The starting design is a nanobody of 113 residues, modelled against an archaeal ribosomal-protein-alanine N-acetyltransferase.

Target sequence: MIRKAKMQDLEELCRIEKLCFKRERYSKEFIFHLLESPDIYSFVFEENKRIVGSVIISFHRNTARIISIAVHPSHRKKRIGKKLLDSAEEKAKQSNIRSIVLEVSTENKDAVKFYLSNKYKIAGLIKDYYGAGRDAYRMSKKL

Starting design: QVQLVESGGGLVQPGRSLRLSCAASGYTFDFHFLAWYRQAPGKQRELVASILDFGLKLYADSVKGRFTISRDNGKNTVYLQMNSLKPEDTAVYYCNVKRGKYWGQGTQVTVSS

This is the structural model for those sequences.
């Protein structure tokens, strides 16, 4: 079941980040600050009273940015990622957002395929975004 | 190779101001979330301020209203304007690129009478 994230979810959100983003995970303090901000919107997928997925987005003017989207490794291929992405996009549409952008490692083939299948396009290449030799695609979707 | 260099620290009296700078080389700040952290002796590093790629700014409660984070992507630089400094602001200040996990060497700020 998808719902809005609450500050009480902070520890579980940090757990999902740690499981999904070993090299690039956000700190507990940063996630806390994101949850405090009125310009940040977050949704969680809750199953059996546990958080198994999350999405965090920021809005600015007419553009949204996906800050994080994560699904617990043992719950993948259950369309949780798509449901979270759909919820974020619906909130963006309701907020007069005209486009969504994100960065994803060019090495993360599964994530690239996921966004392409959801009608995101590769809009550019950012060399060394994650460090020397580690590039990112900038991907976008017009809403 | 990526290098972050902090500058602008020093010894100042309470109530005074300092402006910290962090310049990047071998790397562009565009599209990155940038942050200032600080670490006092014997304490864990704590987040002071963040600035997102769209310009959204986030602050720790202890510095709200006194500190301002800003960025100049054309100069590949992030700033921390620190006003109304207090002795408890004494620490080594580090800039950080959130997604890349890059850190500078730090700049010392000492607030003492």
């Amino acid at each position: 079941m998808i719902r809005k994230a609450k500050m009480q979810d902070l520890e579980e959100l940090c757990r999902i980040e740690k499981l999904c983003f070993k090299r690039e995970r956000y700190s507990k303090e940063f996630i806390f600050h994101l949850l405090e901000s009125p310009d940040i919107y977050s949704f969680v997928f809750e199953e059996n009273k546990r958080i198994v997925g999350s999405v965090i987005i920021s809005f600015h003017r007419n553009t949204a940015r996906i800050i994080s989207i994560a699904v617990h490794p043992s719950h993948r291929k259950k369309r949780i990622g798509k449901k979270l992405l759909d919820s974020a996009e619906e909130k963006a549409k309701q907020s007069n957002i005209r486009s969504i952008v994100l960065e994803v490692s060019t090495e993360n083939k599964d994530a690239v395929k996921f966004y392409l299948s959801n009608k995101y396009k590769i809009a550019g290449l950012i060399k060394d975004y994650y460090g020397a030799g580690r590039d990112a695609y900038r991907m976008s979707k017009k809403l | 190779q990526v290098q972050l260099v902090e500058s602008g620290g020093g010894l100042v009296q309470p109530g005074r101001s300092l402006r910290l700078s962090c310049a990047a080389s071998g790397y562009t700040f565009d599209f990155h979330f940038l942050a200032w952290y600080r670490q006092a002796p014997g304490k864990q590093r704590e987040l002071v301020a963040s600035i997102l790629d769209f310009g959204l700014k986030l602050y720790a409660d202890s510095v709200k209203g006194r500190f301002t984070i800003s960025r100049d992507n054309g100069k590949n630089t992030v700033y921390l304007q620190m006003n109304s400094l207090k002795p408890e602001d004494t620490a080594v200040y580090y800039c950080n690129v959130k997604r890349g996990k890059y850190w500078g060497q730090g700049t010392q700020v000492t607030v003492s009478s």

Numbering runs sequentially along each chain and follows no antibody scheme. In CDR1, Phe33 lies against the target's Tyr26, Phe30, Arg65 and Ile67. CDR2 and the framework's Leu47 cover the target helix bearing Phe30 and His33, while Asp53 forms a salt bridge with the target's Arg65. CDR3 reaches the target loops around Tyr26 and Gly131.

All structures and effects on binding described here are computed, not measured. Each design is compared with the best so far, called the reference, which at first is the starting design.

What happens when CDR1 takes Y27F, F31R and F33S together? Tyr27 grazes the target's Asp128 and Tyr129, Phe31 rests on its Ile126 and Arg138, and Phe33 has the contacts just described.

Prediction: The changes are expected to reduce affinity sharply. Phe27 and Ser33 make no lasting contact, and Arg31 puts a positive charge near the target's Arg138. Repulsion and lost hydrophobic packing could both contribute.

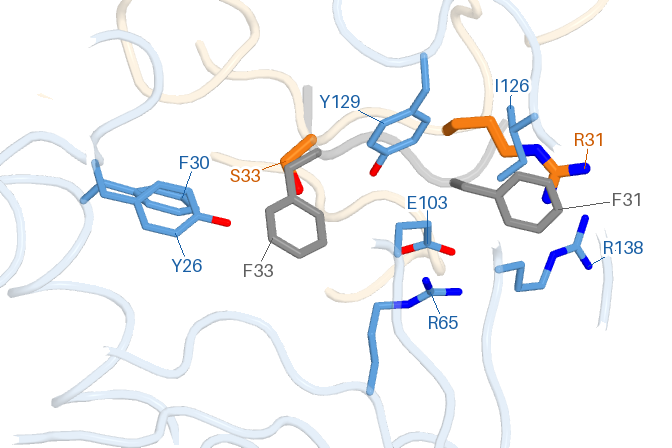
F31R and F33S near the target's Phe30, Arg65 and Arg138, with old side chains gray, new ones orange and target residues blue. Each close-up shows one of several predicted models, with close polar atoms joined by dashes; the text counts only contacts that most of the models share.

How does F54D affect CDR2, where Phe54 lies against the target's His60, Thr63 and Arg65?

Prediction: Affinity is expected to stay about the same. The binder shifts, and Asp54 touches the target's His60 and makes a backbone hydrogen bond to it. This may offset the packing given up.

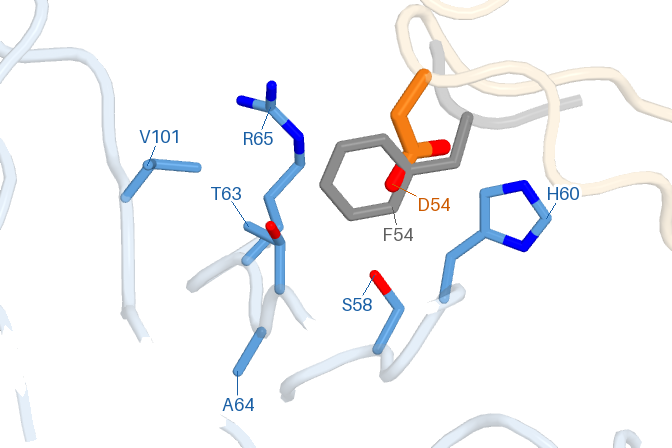
F54D beside the target's His60, Thr63 and Arg65.

What about L52M, R99Y and Y102A? Leu52 touches the target's Phe30, and Tyr102 its Gly131. Arg99 hydrogen-bonds to the target's Tyr26 and the backbone of its Glu24 and Ile67.

Prediction: Little difference in affinity is expected. Met52 meets the target's Ser58, and Ala102 loses contact. Tyr99 keeps a hydrogen bond to the target's Tyr26 and also packs on its Tyr130, suggesting that this site does not need a positive charge.

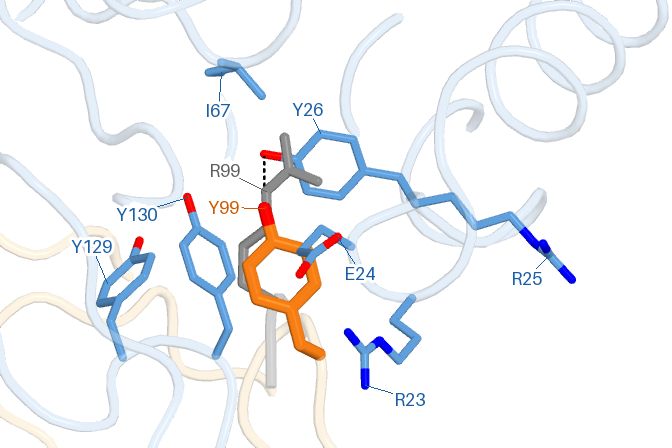
R99Y among the target's Glu24, Tyr26 and Tyr130.

Does L52I matter, when it merely rearranges the side chain that touches the target's Phe30?

Prediction: This change is expected to reduce affinity greatly. Ile52 still reaches Phe30, but the binder's Phe33 comes away from the target's Arg65 and Ile67. Isoleucine branches close to the backbone, which may disturb the neighboring packing.

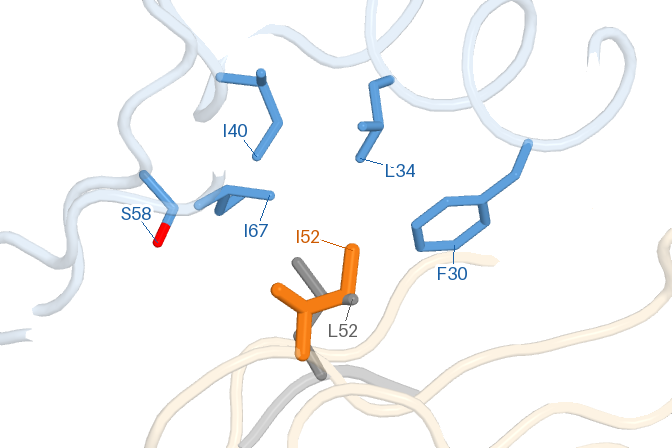
L52I near the target's Phe30, Leu34 and Ile67.

How do Y27S, L52Y and D53E fare? They replace the binder residues that brush the target's Asp128 and Tyr129, rest on its Phe30 and pair with its Arg65, respectively.

Prediction: The combination is expected to reduce affinity severely. No reliable binding arrangement emerges, so there are no contacts to explain the result.

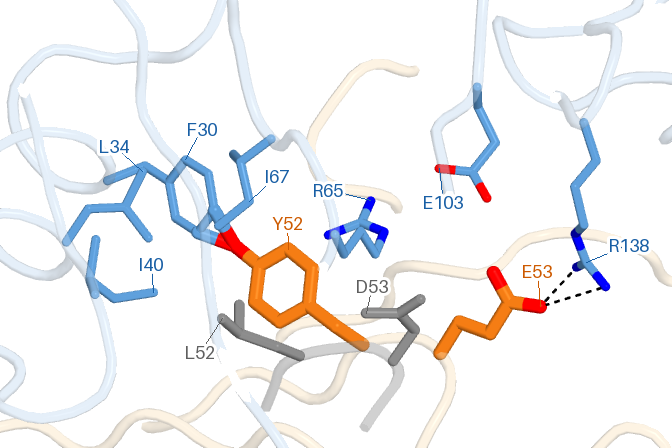
L52Y and D53E with the target's Phe30, Arg65 and Arg138.

What does L52Y do alone, in place of the leucine against the target's Phe30?

Prediction: It too is expected to reduce affinity greatly. Tyr52 reaches the target's Ile40 and Ile67, while the binder's Phe33 loses the target's Tyr26, Arg65 and Ile67. The polar hydroxyl may fit poorly in these greasy surroundings.

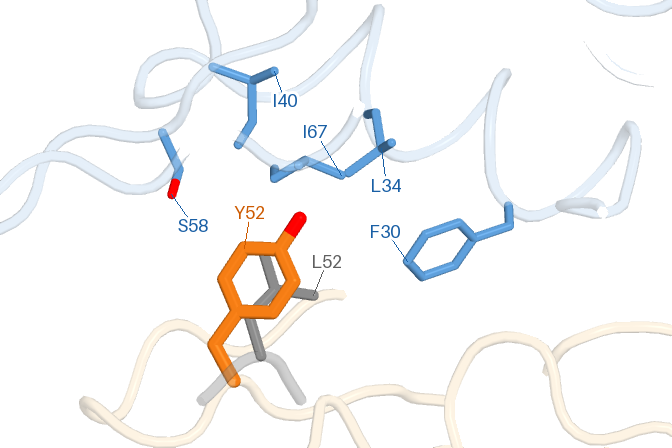
L52Y near the target's Phe30, Ile40 and Ile67.

What follows from D53W, L58R, Y59R and R99W? Asp53 pairs with the target's Arg65, Leu58 covers its Phe30 and His33, and Tyr59 skims that histidine. Arg99 bonds to the target's Glu24, Tyr26 and Ile67.

Prediction: Together they are expected to reduce affinity drastically. The binder's placement is too uncertain to trace the loss to any one change.

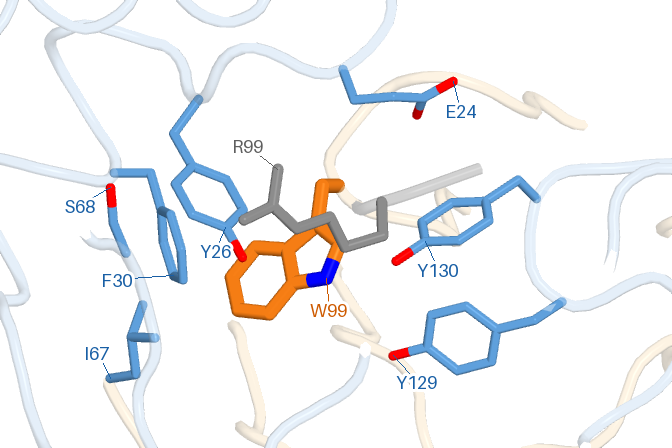
R99W laid onto the reference's pose, near the target's Glu24, Tyr26 and Tyr130.

And Y27F, D30E, L52P and Y102R? Tyr27 grazes the target's Asp128 and Tyr129, Asp30 has no stable partner, and Leu52 and Tyr102 touch the target's Phe30 and Gly131, respectively.

Prediction: These changes are expected to reduce affinity. The binder moves, Pro52 only brushes the target's Arg65, and the other new residues find no steady contact. The binder's Phe31 also loses its backbone bond to the target's Tyr129, so a looser CDR1 may be partly responsible.

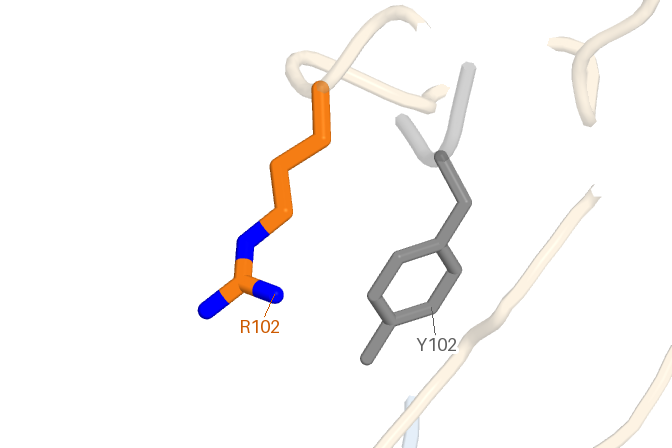
Y102R with the old binder laid onto the new pose, and no target residue close enough to draw.

Where do D53Y, L56P, Y59D and K98M lead? Asp53 pairs with the target's Arg65, Leu56 packs on its Asp39 and Ile40, Tyr59 skims its His33, and Lys98 lies on its Tyr26 and Phe30.

Prediction: The set is expected to reduce affinity. Tyr53 touches the target's Arg65 without a salt bridge, Pro56 and Asp59 make only glancing contact, and Met98 keeps the target's Phe30 but not its Tyr26. Several losses probably add up.

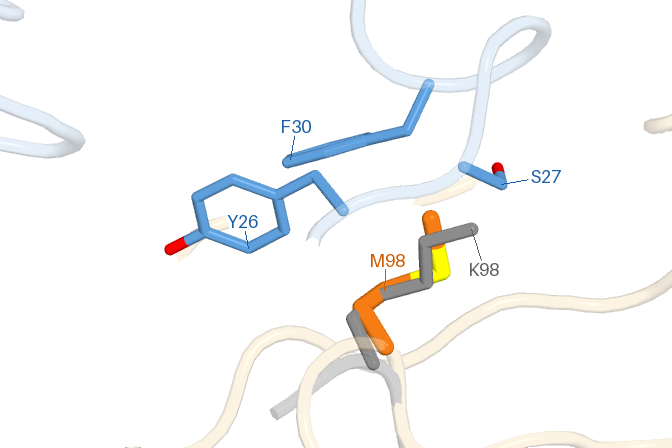
K98M beside the target's Tyr26 and Phe30.

What is the effect of Y27H, at a CDR1 tyrosine that only grazes the target's Asp128 and Tyr129?

Prediction: This change alone is expected to reduce affinity sharply, and no dependable pose is found. The tyrosine's faint contacts do not explain this, though it may help shape the loop.

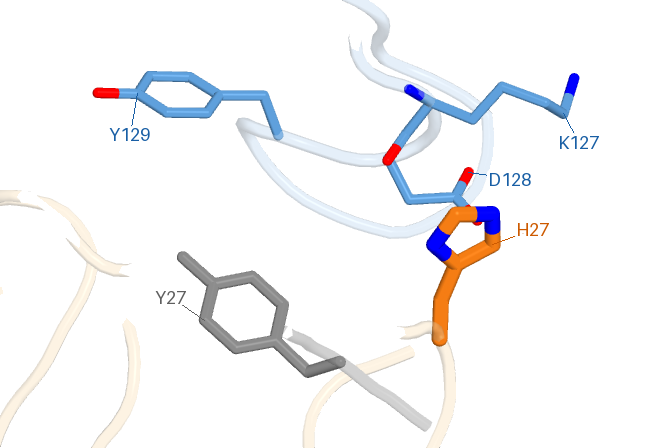
Y27H laid onto the reference's pose, near the target's Asp128 and Tyr129.

How about Y102F, which removes the hydroxyl from the CDR3 ring resting on the target's Gly131?

Prediction: Affinity is expected to be essentially unchanged. Phe102 makes the same contact, so the hydroxyl seems dispensable.

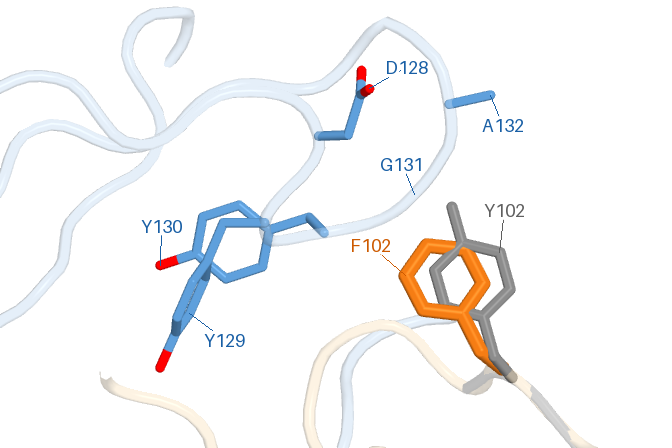
Y102F by the target's Tyr130 and Gly131.

What does L56I do to the CDR2 residue lying on the target's Asp39 and Ile40?

Prediction: It is expected to enhance affinity, and this design becomes the reference. Ile56 keeps only Asp39, while the binder's Tyr27 now packs on the target's Asp128. The local contacts do not explain the gain, which may reflect a subtle reseating of the binder.

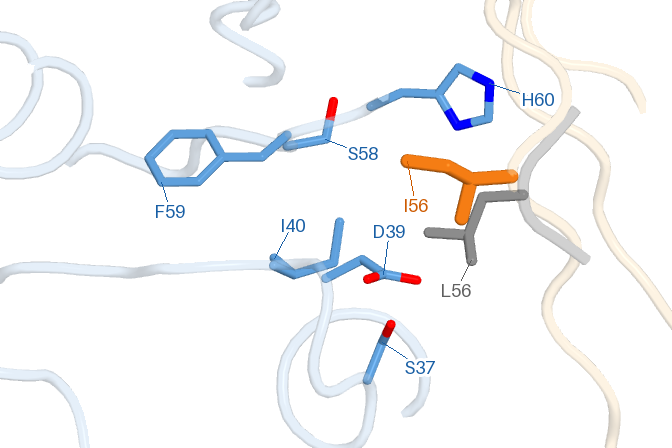
L56I near the target's Asp39, Ile40 and His60.

What if this reference takes L52F, I56L and K98I? Its Leu52 and Lys98 both touch the target's Phe30, and its Ile56 touches the target's Asp39.

Prediction: The trio is expected to enhance affinity and is carried forward, restoring leucine at position 56. Phe52 packs on the target's Ile67, Leu56 on its Asp39 and His60, and Ile98 on its Tyr26 and Phe30. The binder's Ser50 also gains a hydrogen bond to the target's His33. Better hydrophobic fit is a plausible reason, and the contrast with L52Y hints that position 52 accepts a ring without a hydroxyl, though no change is isolated.

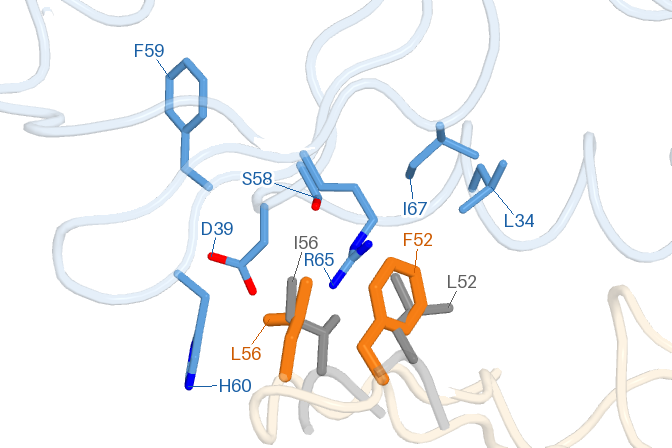
I56L and L52F with the target's Asp39, His60 and Ile67.

How do D53Q, F54D, R99L and G100T compare with that reference? There, Asp53 forms salt bridges with the target's Arg65 and Arg138 but sits near its like-charged Glu103. Phe54 only brushes the target around His60, Arg99 contacts the target's Tyr26 and Tyr130, and Gly100 has no steady partner.

Prediction: No real shift in affinity is expected, and the reference stands. Gln53 trades the salt bridges for a hydrogen bond to the target's Glu103. Asp54 makes backbone hydrogen bonds to the target's His60 and Arg61, Leu99 spreads over its Glu24, Arg25, Tyr26 and Tyr130, and Thr100 meets Tyr130 too. Gains and losses may cancel.

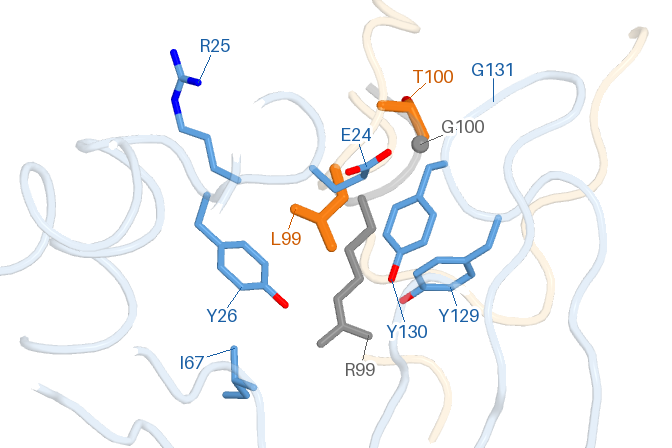
R99L and G100T near the target's Glu24, Tyr26 and Tyr130.

What if F54D, R99L and G100T come with F33I instead? Phe33 now packs on the target's Phe30 and Arg65, and the other positions start as just described.

Prediction: This combination is expected to enhance affinity, and all four changes enter the reference. Ile33 holds the target's Phe30, while Asp54, Leu99 and Thr100 repeat their contacts from the previous design. The binder's Tyr27 and His32 hydrogen-bond to the target's backbone at Asp128 and Tyr129. The edge over the previous design could come from Ile33, from keeping Asp53, or from both.

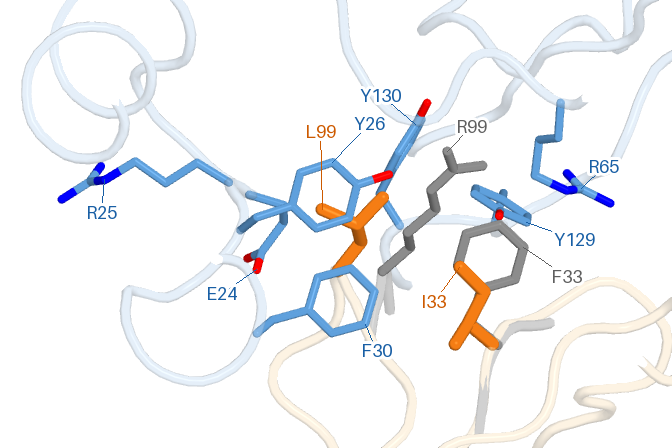
R99L and F33I with the target's Tyr26, Phe30 and Tyr130.

What does L58D do, given that Leu58 now lies across the target's His33, Ser37 and Ile40?

Prediction: The change is expected to reduce affinity. Asp58 gains a hydrogen bond to the target's Ser37, but loses its Ile40 and sits near its negative Asp39. Repulsion and poorer packing probably outweigh the new bond.

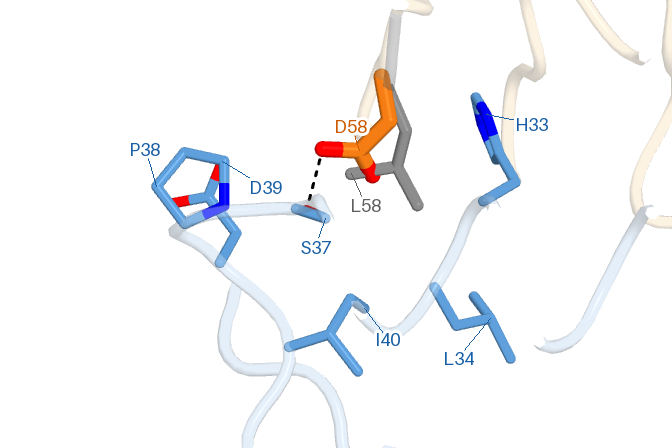
L58D among the target's Ser37, Asp39 and Ile40.

What comes of F52R, G55T and L56F? Phe52 rests on the target's Arg65 and Ile67, Gly55 grazes its His60, and Leu56 touches its Asp39 and His60.

Prediction: These changes are expected to reduce affinity steeply. Arg52 pairs with the target's Glu103 but crowds its positive Arg65 and Arg138, a likely cost. Thr55 packs on the target's His60, and Phe56 turns toward its Phe30, Ser58 and Ile67, so rearranged packing may also contribute.

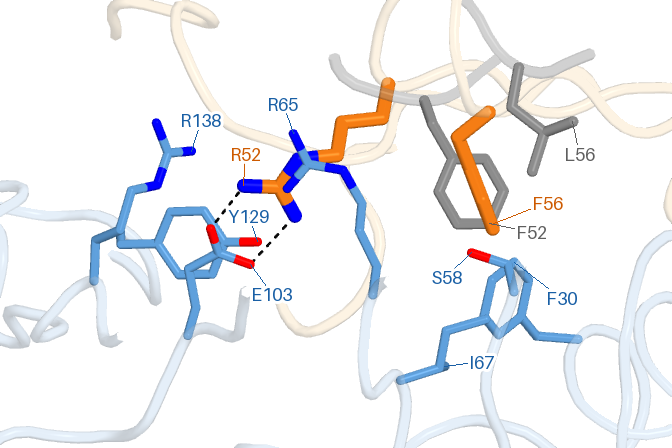
L56F and F52R with the target's Phe30, Arg65, Glu103 and Arg138.

The best design overall carries F33I, L52F, F54D, K98I, R99L and G100T. It is expected to bind far more strongly than the starting design, and its interface is modelled with confidence.

Final design: QVQLVESGGGLVQPGRSLRLSCAASGYTFDFHILAWYRQAPGKQRELVASIFDDGLKLYADSVKGRFTISRDNGKNTVYLQMNSLKPEDTAVYYCNVILTKYWGQGTQVTVSS

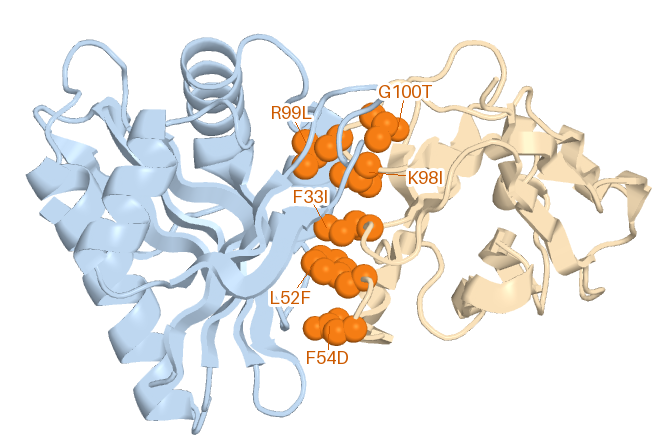
The final complex, with the target pale blue, the binder pale orange and the side chains that differ from the start shown as orange spheres.

The predictions favor hydrophobic cover for the target's Tyr26, Phe30, His33 and Ile67, supplied by the binder's Ile33, Leu47, Phe52, Leu58 and Ile98. Leu99 and Thr100 extend that cover to the target's Tyr130. Around this core, they favor Asp53 facing the target's Arg65 and Arg138, backbone bonds from position 54 to the target's His60 and Arg61, and Tyr27 and His32 along the target's Asp128 and Tyr129. Position 56 suits leucine or isoleucine, and position 102 accepts either aromatic ring tried. Many of these preferences come from changes made in groups and are correspondingly tentative.

The clearest things to avoid, each predicted from a single change, are histidine at binder position 27, isoleucine or tyrosine at 52, and aspartate at 58. The predictions also lean against positive charge at binder positions 31 and 52, which face the target's arginines.